# Fitting a minibinder to a phage tail tube protein

How does a small helical protein grip a surface where greasy and polar side chains sit side by side? This site, on a tail tube protein from an unclassified Caudoviricetes phage, mixed aromatic and aliphatic groups with threonines and charged residues across strands and loops. A binder had to cover the greasy parts without stranding polar groups away from water.

The target sequence, possibly one domain of the protein: MAQQRIDINSAGIYQPDSGLTYSFESTYTSDSTRTQDGVGHFTPMFTVEQLGYTATGIPVAEATKILRQIIKGKSFTLHYYSLYYGAWRDDTFYVGKGECEIGTLEDGGETLSSLKFNMTGVNPI

The starting 91-residue minibinder: SNLSLEQKEELAIYMLPRLFASLGLDPNMSDMLELMRESPEEVRREAREMRHEYAEDIARDTGIVMSDEDIDEVAEMVLDALEYELAKADQ

This is the structural model for those sequences.
């Protein structure tokens, strides 16, 4: 069987050859008690998955393909391994403002020294 | 409305991360509350302008389709929850 690879919007991307991190973000500490003031106050809590992509020496053409998918200000479908679900899956992710770091153009102008970005899930676990 | 309060609260939980995404924020409440302090109308406008797009995404991802009235209500529930959390944080 072919080894599973990360893709964005069902398209293969340059794999994160310098690191892929996996983490969770939660909005707050849990408070499961509804308020006692006689009006139900909804206390929002959610947890989402985050993946941090890092590649070094990435071809500019490959970086461009990725950037065109992630910086449109819209979410995208990520194919990834979810440690929480214990499986490869697809889900909807976005890259937050300021969460993309682009390295320097290397000699010859055909590679970037690095591309790093964090992807945040939009569907709570 | 055919949705219970609990169902609307669940849908608000799905809508809230999309509001963070639309504003380009990391999913942490401190960043959201800071934006609400500095630009409360930006947060309100975003939630109100985008509510139908959030509902389309939620329907695609969960299979739950909201009426226009439920969409309006859930978006306001999200904003009310954020304003409540800001008031608590400022105590």
């Amino acid at each position: 069987m072919a080894q599973q690879r990360i893709d964005i919007n069902s398209a293969g991307i340059y794999q994160p050859d310098s690191g892929l991190t996996y983490s969770f973000e939660s909005t707050y500490t849990s408070d499961s008690t509804r308020t006692q003031d006689g009006v139900g106050h909804f206390t929002p809590m959610f947890t989402v998955e985050q993946l941090g992509y890092t590649a070094t020496g990435i071809p500019v053409a490959e970086a461009t393909k990725i950037l065109r998918q992630i910086i449109k200000g819209k979410s995208f479908t990520l194919h990834y391994y979810s440690l929480y679900y214990g499986a490869w899956r697809d889900d909807t992710f976005y890259v937050g403002k300021g969460e993309c770091e682009i390295g320097t153009l290397e000699d010859g102008g055909e590679t970037l020294s690095s591309l790093k970005f964090n992807m945040t899930g939009v569907n709570p676990i | 409305s055919n949705l219970s309060l609990e169902q609307k609260e669940e849908l608000a939980i799905y809508m809230l991360p999309r509001l963070f995404a639309s504003l380009g924020l990391d999913p942490n409440m401190s960043d959201m509350l800071e934006l609400m302090r500095e630009s409360p109308e930006e947060v309100r406008r975003e939630a109100r302008e985008m509510r139908h797009e959030y509902a389309e995404d939620i329907a695609r991802d969960t299979g739950i389709v909201m009426s226009d009235e439920d969409i309006d209500e859930v978006a306001e529930m999200v904003l009310d929850a954020l304003e409540y959390e800001l008031a608590k944080a400022d105590q």

All structures and outcomes here came from computation, not experiment. Each design added a mutation to the parent sequence, the best binder up to that point. Residues belong to the binder unless marked as the target's.

1. If I had to sum up the prediction for Leu16Tyr in a word, it'd be worse. Leu16, in helix 1, lay against target Pro44 and Phe46, and tyrosine touched the same pair. Although Glu85 gained a hydrogen bond to target Thr43, the ring found no new partner, suggesting that leucine's shape suited this spot better.

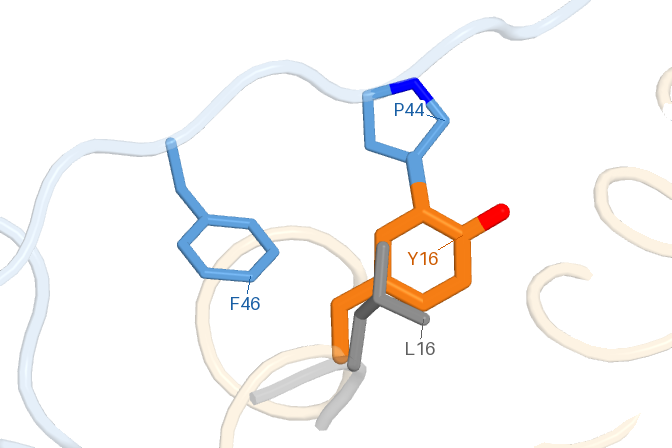
Leu16Tyr with target Pro44 and Phe46, showing the old side chain in gray, the new one in orange and the target in blue. These views use one predicted model apiece and draw its polar contacts as dashes; the description keeps to bonds found in a majority of the models.

2. Introducing Arg18Tyr was predicted to leave binding intact. Like arginine, tyrosine at this helix 1 position rested on target Val122 and hydrogen-bonded to target Asn123, so the positive charge seemed dispensable. Elsewhere, Glu46 gained a salt bridge with target Lys74, while Asp61 lost its hydrogen bond to target Asn123. The parent stayed.

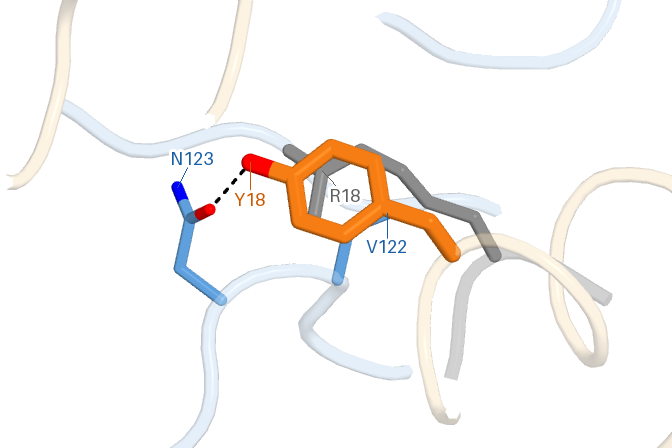
Arg18Tyr with target Val122 and Asn123.

3. Leu25Val rendered the binder far less sticky in the model. This residue, in the loop after helix 1, kept its backbone hydrogen bond to target Tyr94, and the contacts did not explain the drop. Valine branches close to the backbone and may have strained the loop or supported it poorly.

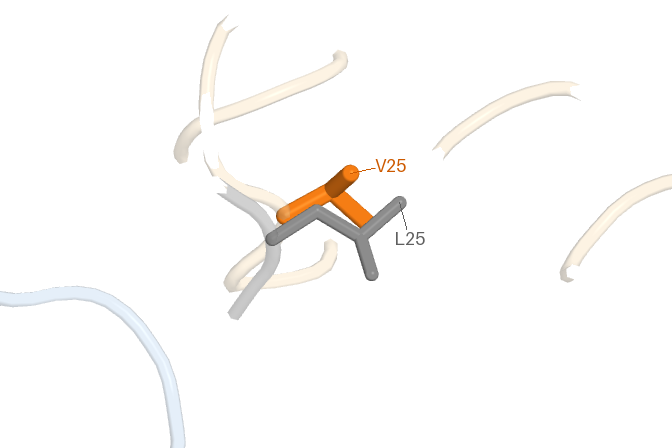
Leu25Val, with no target residue close enough to be drawn.

4. Once Pro27Leu was made, the predicted interaction remained comparable to the parent's. In the same loop, leucine kept proline's contacts with target Phe46, Val48 and Thr120 but left target Glu25. Ile13 gained contact with target Phe46 as Phe20 lost it, which looked like an even trade. Proline stayed.

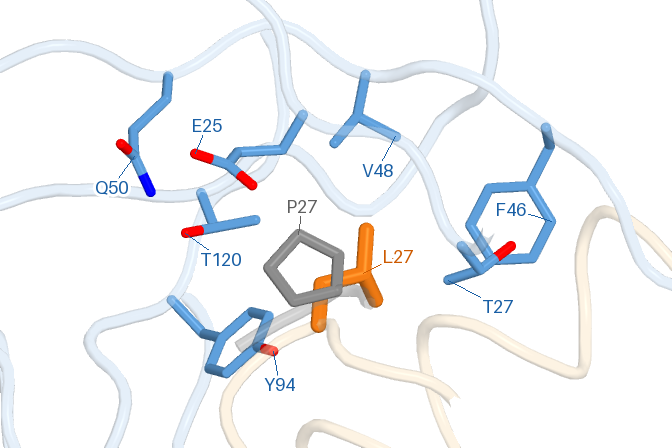
Pro27Leu with nearby target residues, including Glu25, Phe46, Val48 and Thr120.

5. Here's the takeaway for Ala21Glu: predicted binding held steady. Ala21, in helix 1, touched target Tyr94. Glutamate kept that contact, reached target Val122 and hydrogen-bonded to the backbone of target Ser75. The cost of pulling a carboxylate out of water may have cancelled those gains, and the mutation was not kept.

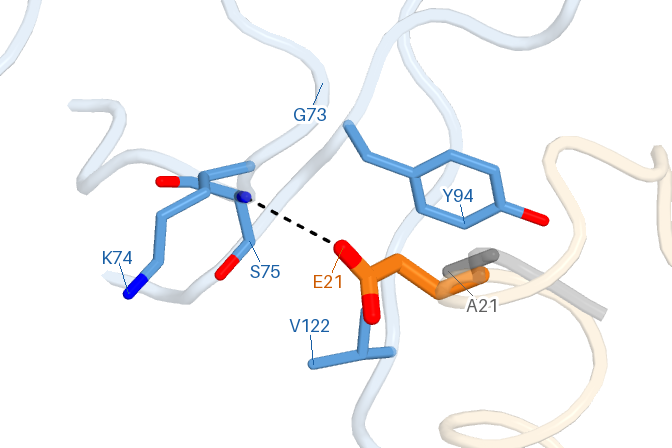
Ala21Glu with nearby target residues, including Ser75, Tyr94 and Val122.

6. Per the model, binding after Leu16His moved downward from the parent. Histidine still met target Pro44 and Phe46, but Ala81 lost contact with target Phe42 and Pro44. Together with the tyrosine result, this suggested that a flat, partly polar ring was a poor replacement for leucine on this greasy patch.

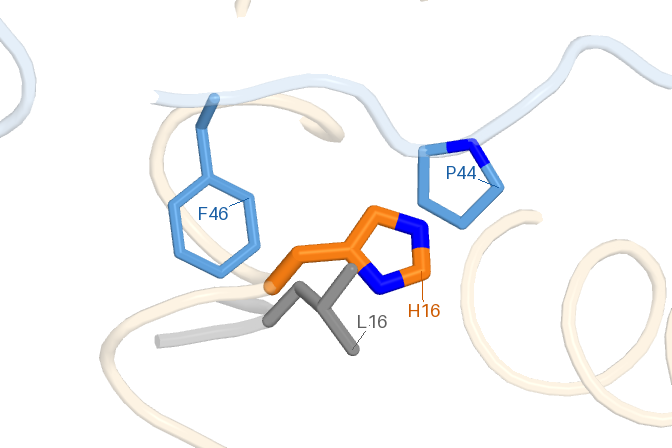
Leu16His with target Pro44 and Phe46.

7. In a word, the prediction for Ala81Leu was worse. Both residues, in helix 4, touched target Phe42 and Pro44. With leucine there, however, Ile13 lost the former and Leu16 the latter. The added bulk probably pushed helix 1 off its partners, outweighing new hydrogen bonds from Pro27 and Glu85.

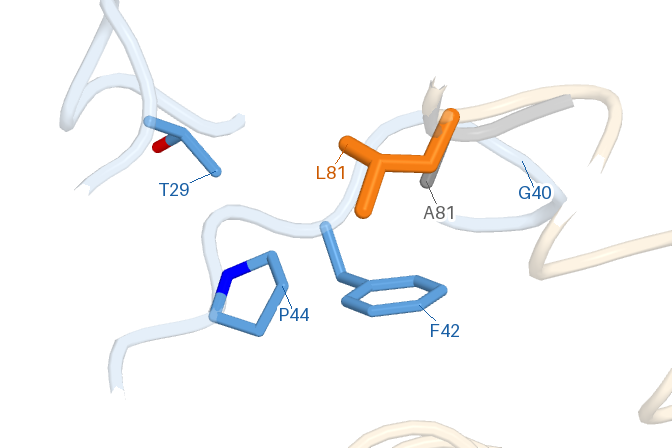
Ala81Leu with nearby target residues, including Phe42 and Pro44.

8. Introducing Phe20Tyr raised predicted binding. The helix 1 ring lay against target Thr27 and Phe46 before and after, and Leu82 gained contact with target Pro44. No hydrogen bond to the target appeared for the added hydroxyl, so the cause was unclear, though a subtle change in seating was plausible. This design became the parent sequence.

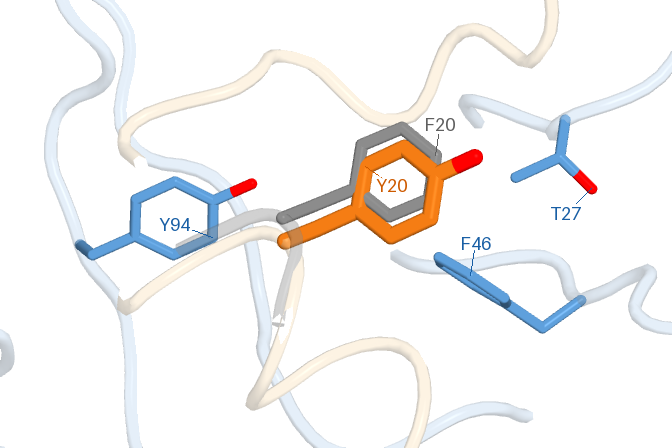
Phe20Tyr with target Thr27, Phe46 and Tyr94.

9. Pro17Leu made the binder stickier in the model. Leucine kept proline's contacts with target Phe46, Val122 and Pro124 and extended to target Val48. Ile13 also reached target Phe46, although Leu16 lost it and Pro27 lost target Val48. Leucine probably filled this hydrophobic patch better, and it restored a backbone NH that could steady helix 1. The parent sequence now carried Phe20Tyr/Pro17Leu.

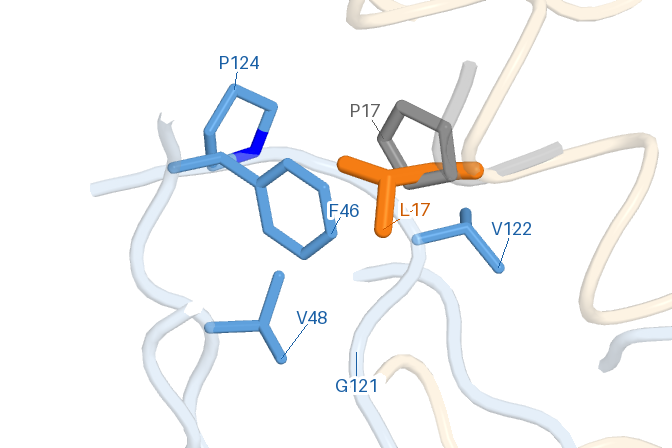
Pro17Leu with nearby target residues, including Phe46, Val48, Val122 and Pro124.

10. With Asp26Glu in place, the modelled interaction was preserved at the parent's level. This loop aspartate hydrogen-bonded to target Gln50 but sat near the like charge of target Glu25. Glutamate kept the bond and approached target Glu99 instead, apparently swapping one repulsion for another. Aspartate stayed.

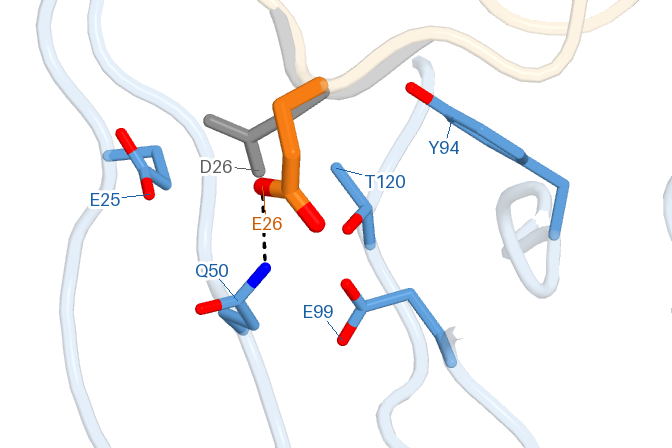
Asp26Glu with nearby target residues, including Glu25, Gln50 and Glu99.

11. The takeaway for Arg18Gln was that predicted binding held steady. In this parent, arginine hydrogen-bonded to target Asn123 and the backbone of target Val122. Glutamine gave up both bonds but still touched Val122 and bonded to target Lys74, which also gained a salt bridge with Asp57. The new polar links seemed to offset the losses, and the parent was unchanged.

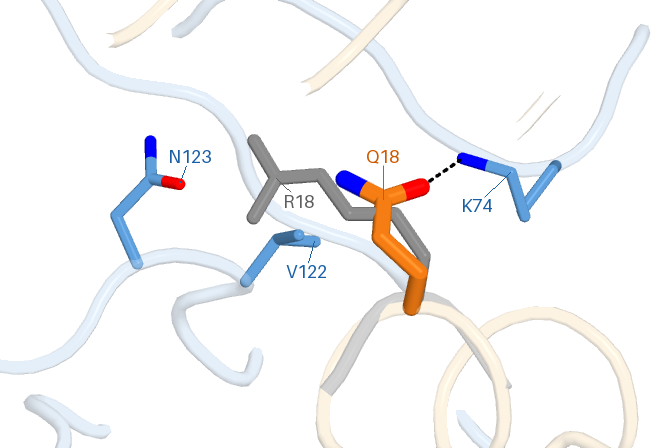
Arg18Gln with target Lys74, Val122 and Asn123.

12. After Ala21Phe, computed binding moved downward. Where alanine touched only target Tyr94, phenylalanine also met target Lys74, Ser75 and Val122. Since glutamate had been tolerated in an earlier parent, size alone was an unlikely cause. A rigid, nonpolar ring may have fitted badly against this partly polar edge.

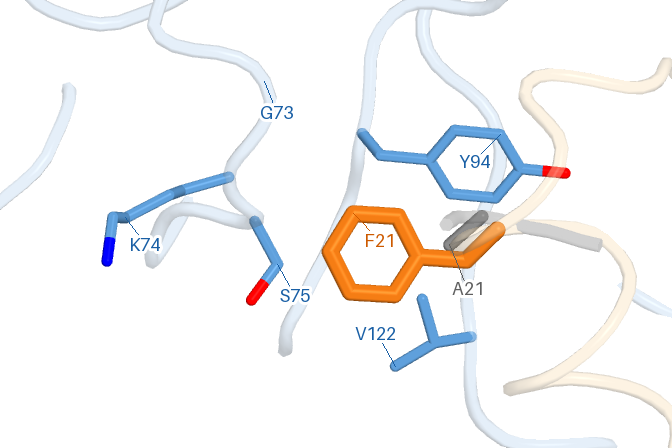
Ala21Phe with nearby target residues, including Lys74, Ser75, Tyr94 and Val122.

13. If I had to sum up Tyr84Phe, I'd call its predicted effect neutral. Either ring, projecting from helix 4, rested against target His41, so the hydroxyl appeared to contribute little. The parent kept tyrosine.

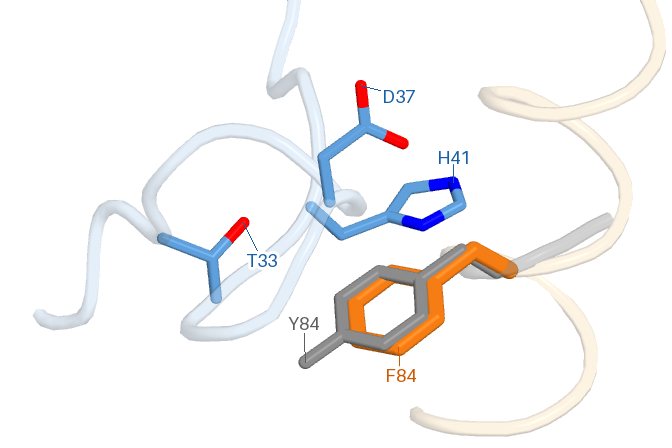
Tyr84Phe with target Thr33, Asp37 and His41.

14. Introducing Glu9Arg left predicted binding intact. Both side chains, early in helix 1, leaned on target Phe42, probably through their methylene groups, which would explain the indifference to charge. A new salt bridge between Glu53 and target Lys74 brought no clear benefit, and glutamate stayed.

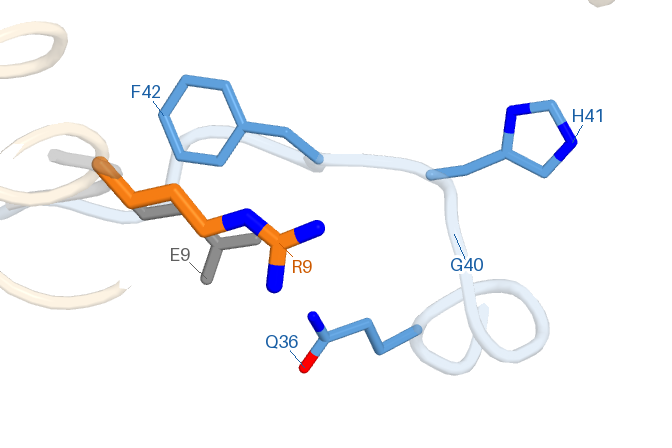
Glu9Arg with nearby target residues, including His41 and Phe42.

15. Ile13Met left the binder less sticky in the model. Methionine retained this helix 1 position's contacts with target Phe42 and Phe46 and added target Pro124, while Tyr14 lost contact with target Asn123. The compact, branched isoleucine may have sat more snugly against the two rings than a flexible chain could.

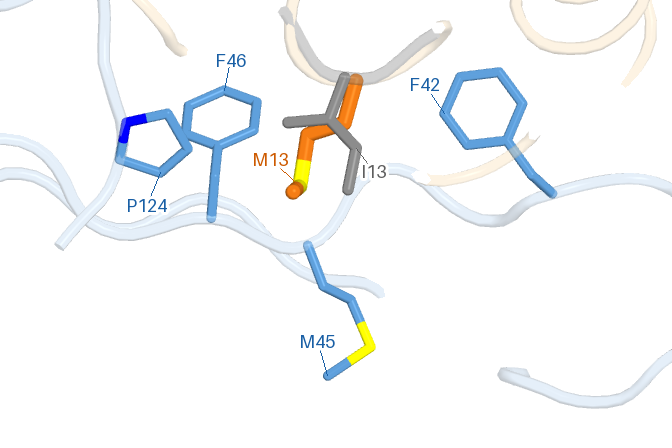
Ile13Met with nearby target residues, including Phe42, Phe46 and Pro124.

16. Once Arg18Lys was made, the predicted interaction was undermined. Lysine kept the charge and still touched target Val122, but lost both of arginine's hydrogen bonds. Leu17 also lost contact with target Val122, and Asp61 its bond to target Thr92. Tyrosine and glutamine had each made a hydrogen bond from position 18, suggesting that this mattered more than charge.

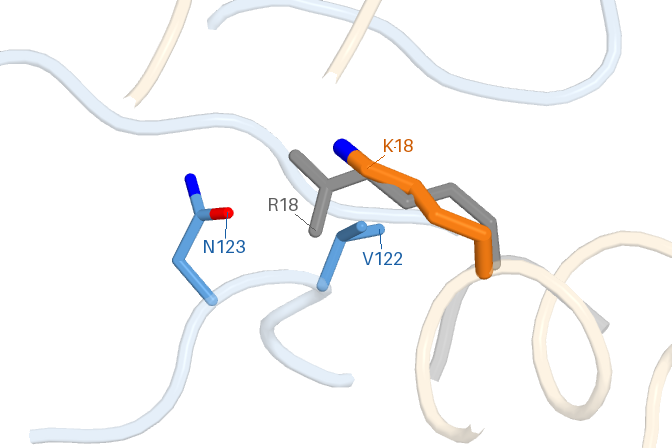
Arg18Lys with target Val122 and Asn123.

17. For Leu23Glu, the takeaway was that predicted binding held steady. At the end of helix 1, both residues only grazed target Lys97. No salt bridge formed, so the opposite charges were probably too far apart to help. The mutation was not kept.

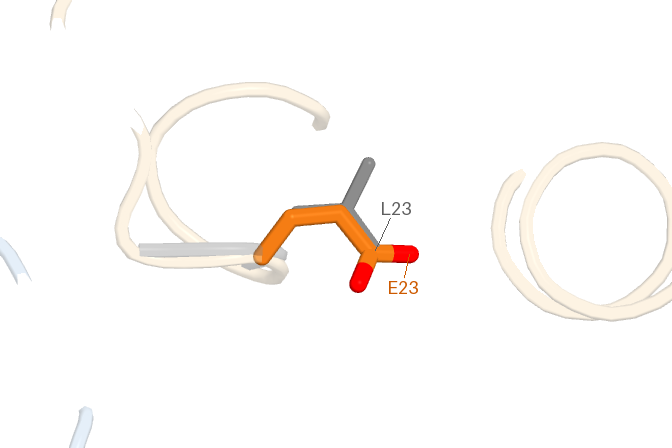
Leu23Glu, with no target residue close enough to be drawn.

The best design overall was Phe20Tyr/Pro17Leu. It was predicted to bind far better than the starting sequence, with a confidently modelled interface.

Its sequence: SNLSLEQKEELAIYMLLRLYASLGLDPNMSDMLELMRESPEEVRREAREMRHEYAEDIARDTGIVMSDEDIDEVAEMVLDALEYELAKADQ

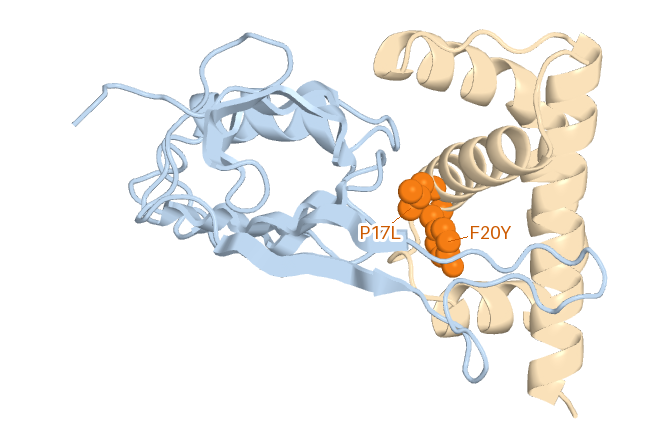
The final complex, with the target in pale blue, the binder in pale orange and the side chains that differ from the start as orange spheres.

So what did this target want? The predictions favored aliphatic side chains along helix 1, with Ile13, Leu16 and Leu17 together covering target Phe42, Pro44, Phe46, Val48, Val122 and Pro124. They preferred tyrosine to phenylalanine at position 20, although that ring no longer made a clear target contact in the final model. They also favored a small residue at 81 beside target Phe42, and leucine at 25, in the loop whose backbone bonded to target Tyr94 and Lys97.

Around that core, the predictions favored a side chain at 18 that could hydrogen-bond to the target, as arginine, tyrosine and glutamine did. Positions 9, 23, 26, 27 and 84 tolerated the replacements tried. The changes predicted to weaken binding were polar rings at 16, methionine at 13, lysine at 18, phenylalanine at 21, leucine at 81 and, above all, valine at 25.